# A nanobody on the strands of a HipA subdomain

The nanobody covered a surface built mostly of β-strands, bordered by loops, a short helical stretch and the target's C-terminal tail. The target was a HipA N-terminal subdomain 1 domain-containing protein. Every structure, and the effect of every sequence change, was inferred from computation rather than measured.

Target sequence: MSRKGKVFNQGVLAGLLEESEEGYIFQYDSDYLARSGSRPICLTMPKQKEPYVSEHLFPFFHGLLAEGVTKDLQCRDLKIDENDHFGRLLKTANFDIIGSVTVEEGLSL

Starting nanobody: QLQLVESGGGLVQAGGSMRLSCAASRNISITYAGWHRQAPGKQRELVAKIIGSYTVHADSVKGRFTISRDNTKNTVYLQMNSLKVEDTAVYYCAAYELRDDEEYWGQGTQVTVSS

Predicted structure:
Amino acid sequence: MSRKGKVFNQGVLAGLLEESEEGYIFQYDSDYLARSGSRPICLTMPKQKEPYVSEHLFPFFHGLLAEGVTKDLQCRDLKIDENDHFGRLLKTANFDIIGSVTVEEGLSL
Amino acid sequence: QLQLVESGGGLVQAGGSMRLSCAASRNISITYAGWHRQAPGKQRELVAKIIGSYTVHADSVKGRFTISRDNTKNTVYLQMNSLKVEDTAVYYCAAYELRDDEEYWGQGTQVTVSS
């Protein structure tokens, strides 16, 4: 089974983030890549046609997760396993107050 | 509406080969495509998927099945070699389009492997 996150940069759909049994994939949206002036979502993931693949959640996305008391409250209130970092991302990273990148939960196959 | 049409299924002897095709009804940017199968009395399972040039195959088919994609024909393939009776199932094509956040499924094609 896989879980999907729609990744937005400054409100523009930038790509697909997917978790599966094999790890994590980030694929930039093709229209986003063709868009004049669009920026990469972060310095460590420059724009490219090919997907990024990792065994672990990419550090940039992990960095969007709350820590400390906020983490404890979110996980308790949303009934999320705090060690399920991808699940936390899908449920909590849909609001952008500090950075420009947000993640919204997408449909699963 | 995007429609997926599978073809290439049928009856084949064990050890044989077969290629399934899945064509989309229109030219759109498909973010994710894959093949699933459902044997009688079993749950549907992922066989292979393709995202860009990256492919994943289920352990049960590694080395025997290969997913590929031809973007000019808007078509996804599953090359099945060294077929076993256990590969008998209905094979479904699936696709995901990120911009619409939509999943699409074909109606399935029967593959029967006889000994």
């Amino acid at each position: 089974m896989s879980r999907k996150g729609k990744v937005f940069n400054q409100g523009v759909l930038a790509g697909l983030l997917e978790e599966s049994e094999e790890g994590y994939i980030f694929q930039y949206d093709s229209d986003y890549l063709a868009r004049s002036g669009s920026r990469p979502i972060c310095l460590t993931m420059p724009k490219q046609k090919e997907p990024y693949v990792s065994e672990h959640l990419f550090p940039f996305f992990h960095g969007l997760l709350a820590e400390g008391v906020t983490k404890d409250l979110q996980c308790r209130d949303l009934k999320i396993d705090e060690n399920d970092h991808f699940g936390r991302l899908l449920k909590t990273a849909n609001f952008d107050i500090i950075g420009s990148v947000t993640v919204e939960e997408g449909l699963s196959l | 509406q995007l429609q997926l049409v599978e073809s290439g299924g049928g009856l084949v002897q064990a050890g044989g080969s077969m290629r399934l095709s899945c064509a989309a009804s229109r030219n759109i940017s498909i973010t994710y495509a894959g093949w699933h199968r459902q044997a009688p009395g079993k749950q549907r399972e992922l066989v292979a998927k393709i995202i860009g040039s990256y492919t994943v195959h289920a352990d049960s088919v590694k080395g025997r099945f290969t997913i590929s994609r031809d973007n000019t024909k808007n078509t996804v393939y599953l090359q099945m070699n060294s077929l076993k009776v256990e590969d008998t199932a209905v094979y479904y094509c699936a696709a995901y389009e990120l911009r619409d956040d939509e999943e699409y499924w074909g109606q399935g094609t029967q593959v029967t492997v006889s000994s």

Numbering runs sequentially along each chain, not by an antibody scheme, and residues belong to the binder unless marked as the target's. Each design was made from, and compared with, the best one so far, called the parent.

## CDR2 and CDR3 along the strands and tail

I51V+E103Y was predicted to make the binder superior to its parent, the starting design. In CDR3, E103 had touched only target L109. Y103 gave up a backbone hydrogen bond there but lay along target L107, S108 and L109 and hydrogen-bonded to target K4. In CDR2, V51 traded target I25 for P51. The broad ring plausibly suited the tail's leucines, though this design could not separate the substitutions. Both were carried forward.

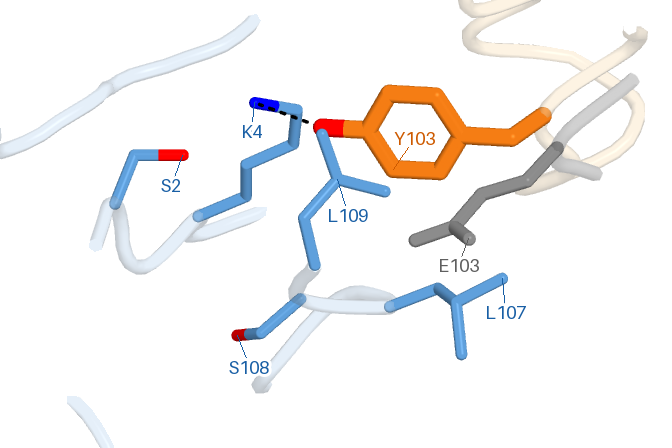
E103Y is shown with the old side chain gray, the new one orange, and target K4, L107, S108 and L109 blue. Each close-up shows one of several predicted models, with close polar atoms joined by dashes; the text goes by what most predictions agree on, which may be fewer bonds.

R99K+Y103D was expected to bind more weakly than the parent. R99 had formed salt bridges with target D29 and D31, whereas lysine kept only the latter. D103 retained just target L109 from the tyrosine's partners. Either loss could have mattered, and neither substitution was kept.

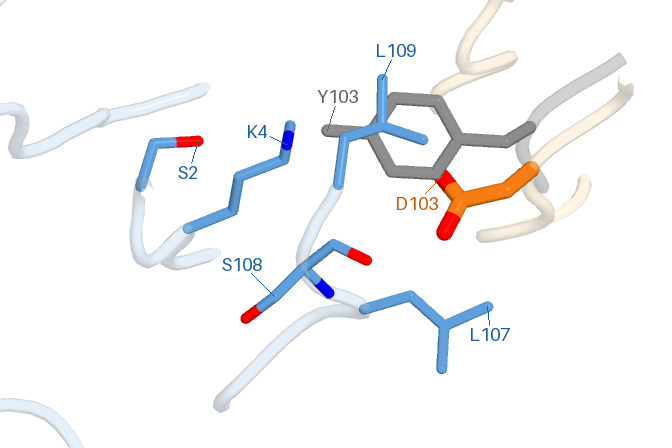
Y103D is shown beside target K4, L107, S108 and L109.

L98Y severely compromised predicted affinity. This CDR3 leucine had nestled among target K6, L13, G15, L16 and D29, and the tyrosine design could not be placed reliably. Lacking a side chain, target G15 probably left a hollow between the neighboring leucines that fitted leucine better than a long, rigid ring.

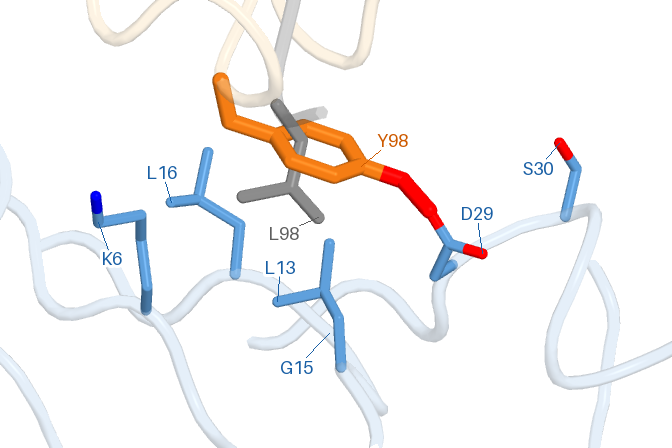
L98Y is shown among target K6, L13, G15, L16 and D29.

For V56Y+Y103D, the prediction was a loss of affinity. Y56 rested against target E22, as valine had. D103 formed a salt bridge with target K4 but surrendered the packing along the tail, hinting that a charge pair was poor compensation for that buried surface. The parent stayed unchanged.

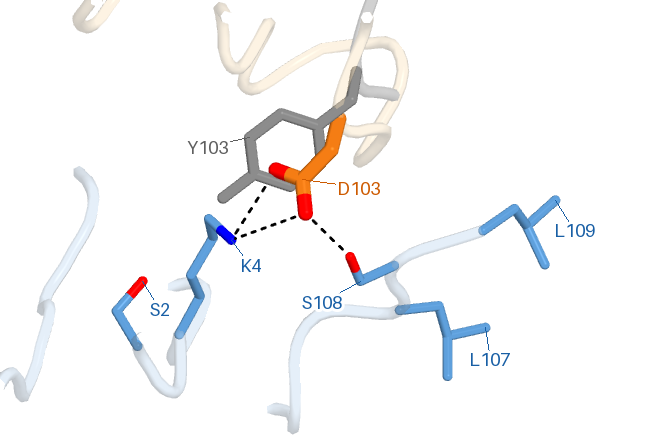
Y103D appears with target S2, K4 and L107 through L109.

## CDR3 and CDR1 near the helix

R99H made a better binder than the parent in the model, and was retained. Arginine's salt bridges to target D29 and D31 became hydrogen bonds, and histidine packed against both residues and target L13. A compact polar ring may have suited this boundary between acidic and nonpolar surface better than a long charged chain.

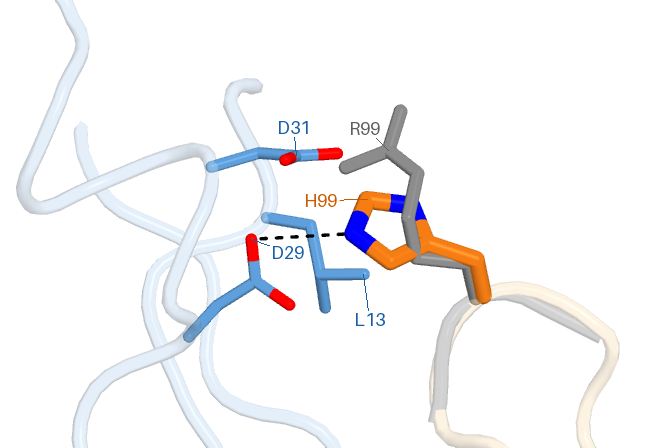
R99H is shown beside target L13, D29 and D31.

L98Y+H99N was computed to bind far more weakly than the parent. No dependable binding arrangement emerged to show what became of the leucine's packing or the histidine's hydrogen bonds. Since L98Y had already been very damaging alone, this design said little about asparagine.

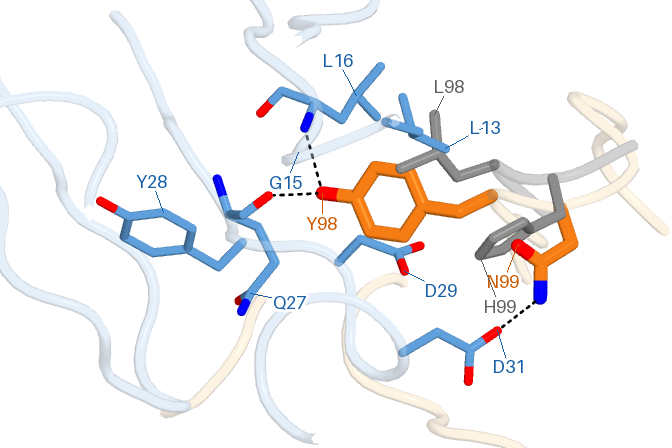
L98Y+H99N is shown with target L13, G15, L16, D29 and D31.

V56F+L98F sharply reduced modelled affinity. F56 still met target E22, while F98 kept most of leucine's partners but lost target K6. Nearby, H99 lost its hydrogen bond to target D31, and D101 its packing against target K6. That pattern suggested the ring at 98 disturbed CDR3, although V56F could have contributed.

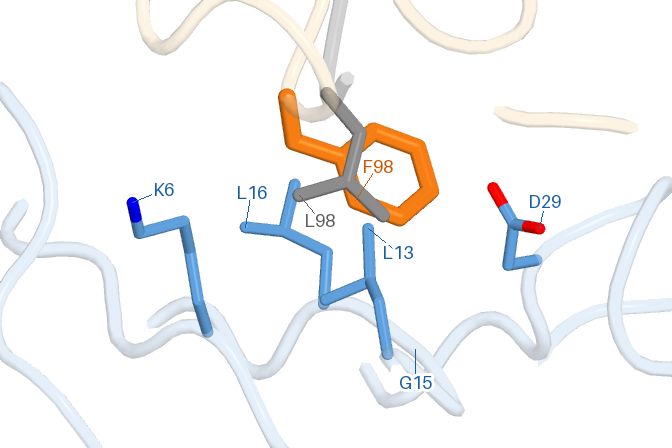
L98F is shown among target K6, L13, G15, L16 and D29.

The prediction for I30D+Y32P was a gain in affinity, and both CDR1 substitutions joined the parent. I30 had lacked a consistent partner, whereas D30 rested on target S30 in the helix. Y32 had only grazed target L109, and P32 merely brushed target L16 and Q27. Elsewhere, framework H36 reached target L109, while target E22 gained a hydrogen bond from Y54 and a salt bridge from framework K62. The binder may have settled slightly differently, but neither substitution could be credited alone.

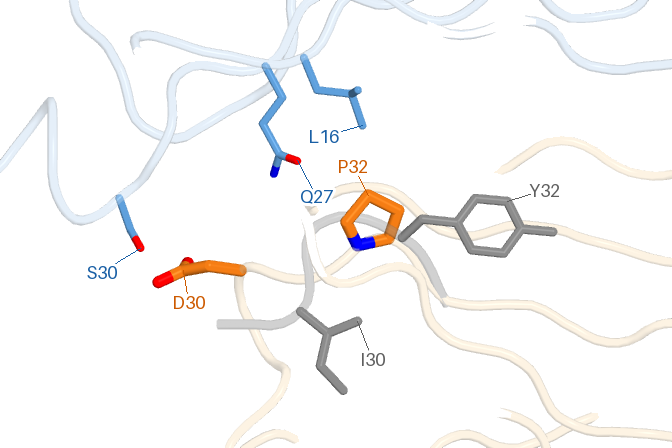
I30D+Y32P is shown near target L16, Q27 and S30, with the old binder laid onto the new pose.

## CDR3 between the strands and tail

V51I+L98Y was predicted to leave the binder far inferior to the parent. I51 kept target I25 and Q27 but lost target P51. Y98 hydrogen-bonded to target D29 yet no longer touched target G15, and both H99 and D101 lost some packing. This again fitted the idea that the hollow accommodated a ring poorly.

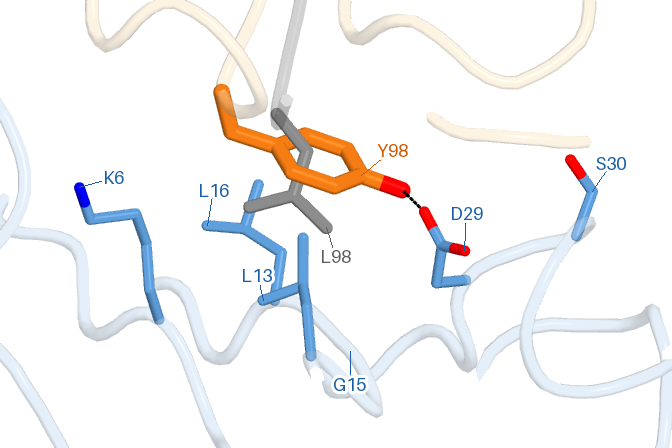
L98Y appears with target K6, L13, G15, L16, D29 and S30.

Y103D alone was expected to bind more weakly than the parent. Aspartate made a salt bridge with target K4 and a hydrogen bond to the backbone of target L109. However, tyrosine's packing against target K4, L107 and L109 disappeared, as did the H36 contact with the tail. With the substitution isolated, covering nonpolar surface appeared more valuable here than pairing charges.

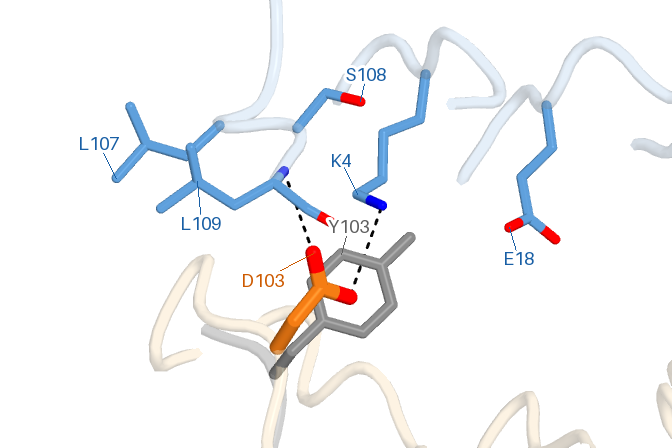
Y103D is shown with target K4, E18, L107, S108 and L109.

D101F greatly lowered predicted affinity. D101 had lain against target K6, G106 and L107, forming a salt bridge with the lysine and a hydrogen bond to the leucine's backbone. A phenylalanine side chain could supply neither polar interaction. That was a likely cause, although the new complex was too uncertain to inspect.

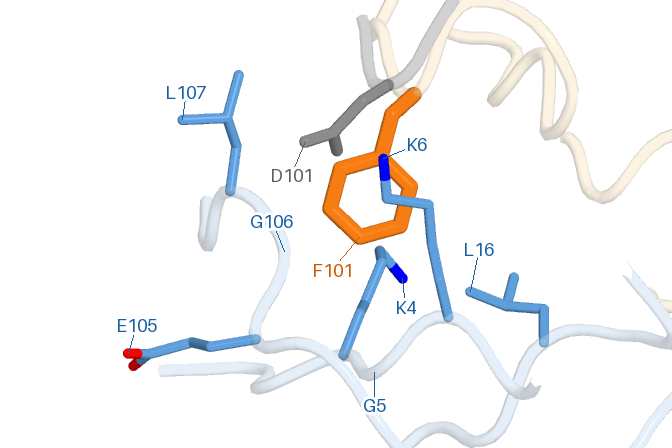
D101F is shown near target K4, K6, E105, G106 and L107.

## The CDR loops across the sheet

For G52N, the model indicated no real difference in affinity, so the parent kept glycine. G52 had skimmed target Q27, E50 and P51. Asparagine hydrogen-bonded to the backbone of target K49, and the D30 backbone bonded to target Q27, but V51 lost target I25. These gains and losses may have cancelled.

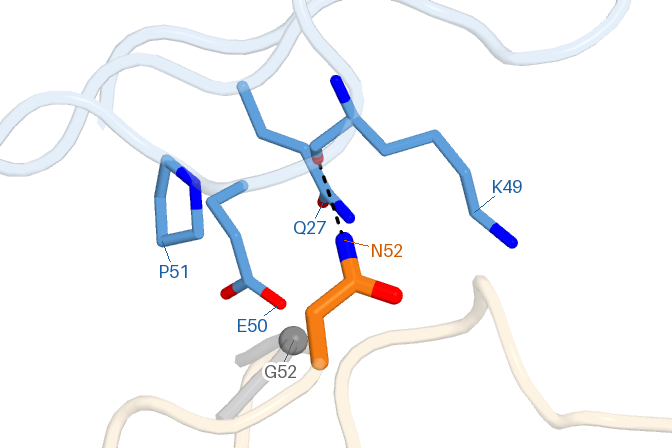
G52N is shown beside target Q27, K49, E50 and P51.

V51Y+D101E made a much poorer predicted binder than the parent. Y51 exchanged target Q27 for packing and a hydrogen bond with target E18. E101 preserved aspartate's salt bridge and hydrogen bond but lost target G106. Binder K49 also came close to the like charge of target K4. Either larger side chain could have strained the fit.

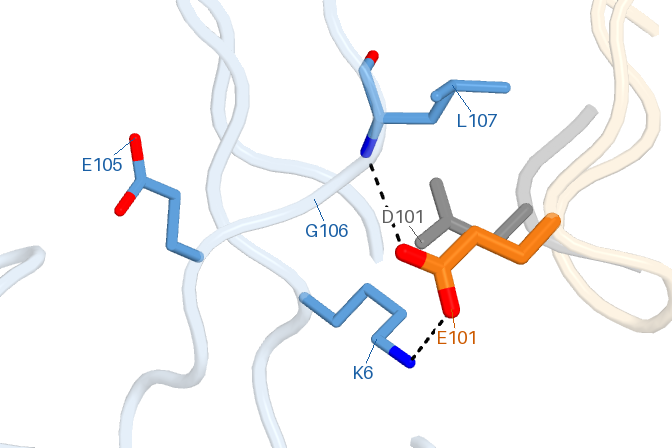
D101E is shown beside target K6, E105, G106 and L107.

L98F+E102D was modelled as binding far more weakly than the parent. Position 102 hardly touched target L107 with either acid, whereas F98 again lost target K6, this time reaching target Q27. Phenylalanine was never tried alone at 98, but its poor showing with different companions made it the likelier cause.

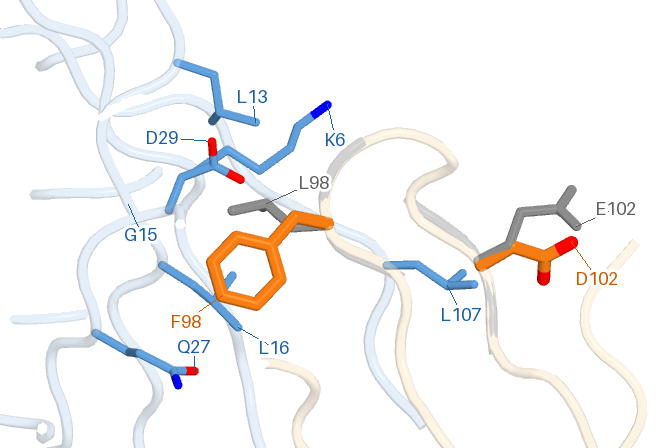
L98F+E102D is shown with target K6, L13, G15, L16, Q27 and L107.

A33M+Y103D reduced computed affinity. Neither alanine nor methionine at 33 had a lasting contact with the target. D103 only brushed target K4 and the tail, and H36 again lost target L109. The outcome resembled that of Y103D alone, leaving methionine's effect unclear.

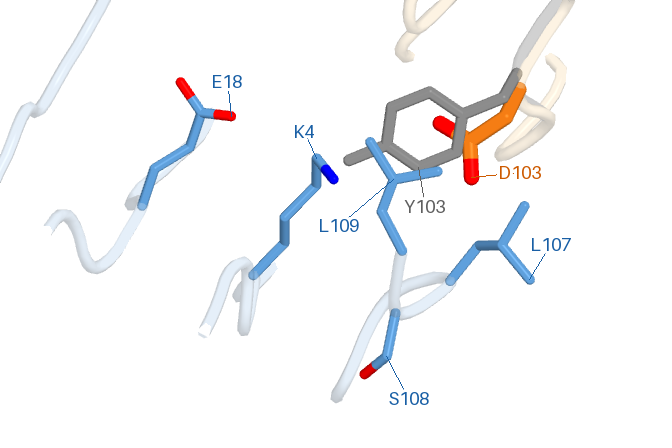
Y103D appears beside target K4, E18 and L107 through L109.

The prediction for K49E+G52E was a large loss of affinity. Binder K49 had formed a salt bridge with target E18, and G52 had sat near target E50. The binder now adopted a different pose, with E49 against target C42 and L43, and E52 meeting target R39 and S100. Repulsion from the original site's glutamates was a plausible reason, through either substitution or both.

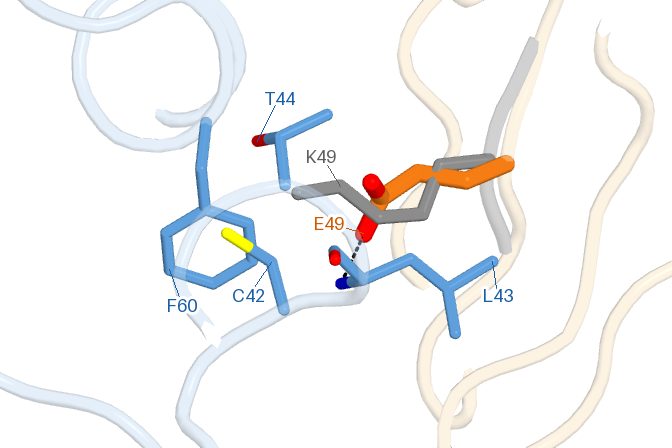
K49E is shown with target C42, L43, T44 and F60, with the old binder laid onto the new pose.

## The whole interface

The best design in the series carried I30D+Y32P+I51V+R99H+E103Y. It was predicted to bind far better than the start, with a confidently modelled interface.

Final nanobody: QLQLVESGGGLVQAGGSMRLSCAASRNISDTPAGWHRQAPGKQRELVAKIVGSYTVHADSVKGRFTISRDNTKNTVYLQMNSLKVEDTAVYYCAAYELHDDEYYWGQGTQVTVSS

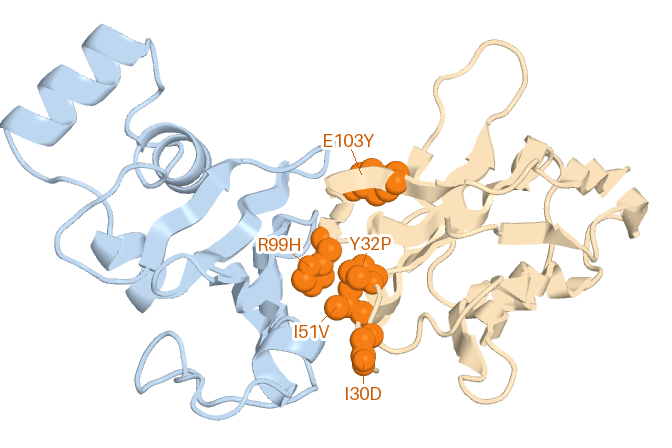
The final complex is shown with the target pale blue, the binder pale orange, and side chains that differ from the start as orange spheres.

The predictions spoke most clearly about CDR3. They favored leucine at 98 over target G15, a compact polar histidine at 99 beside target L13 and D29, aspartate at 101 for target K6 and the L107 backbone, and tyrosine at 103 across target K4 and the tail. Y96 also packed against target K4 and L16, but was never varied.

Elsewhere, the favored design placed K49 opposite target E18, a small nonpolar V51 on the strands, and D30 with P32 in CDR1, though the evidence for these came only from paired substitutions. Y54, V56 and K62 surrounded target E22, while framework H36 and W105 met target L109.

The predictions argued against aromatic rings at 98, phenylalanine at 101, aspartate at 103, and the pairs V51Y+D101E and K49E+G52E. Overall, they favored side chains sized to their sites, and a new polar bond did not reliably repay the packing lost in making it.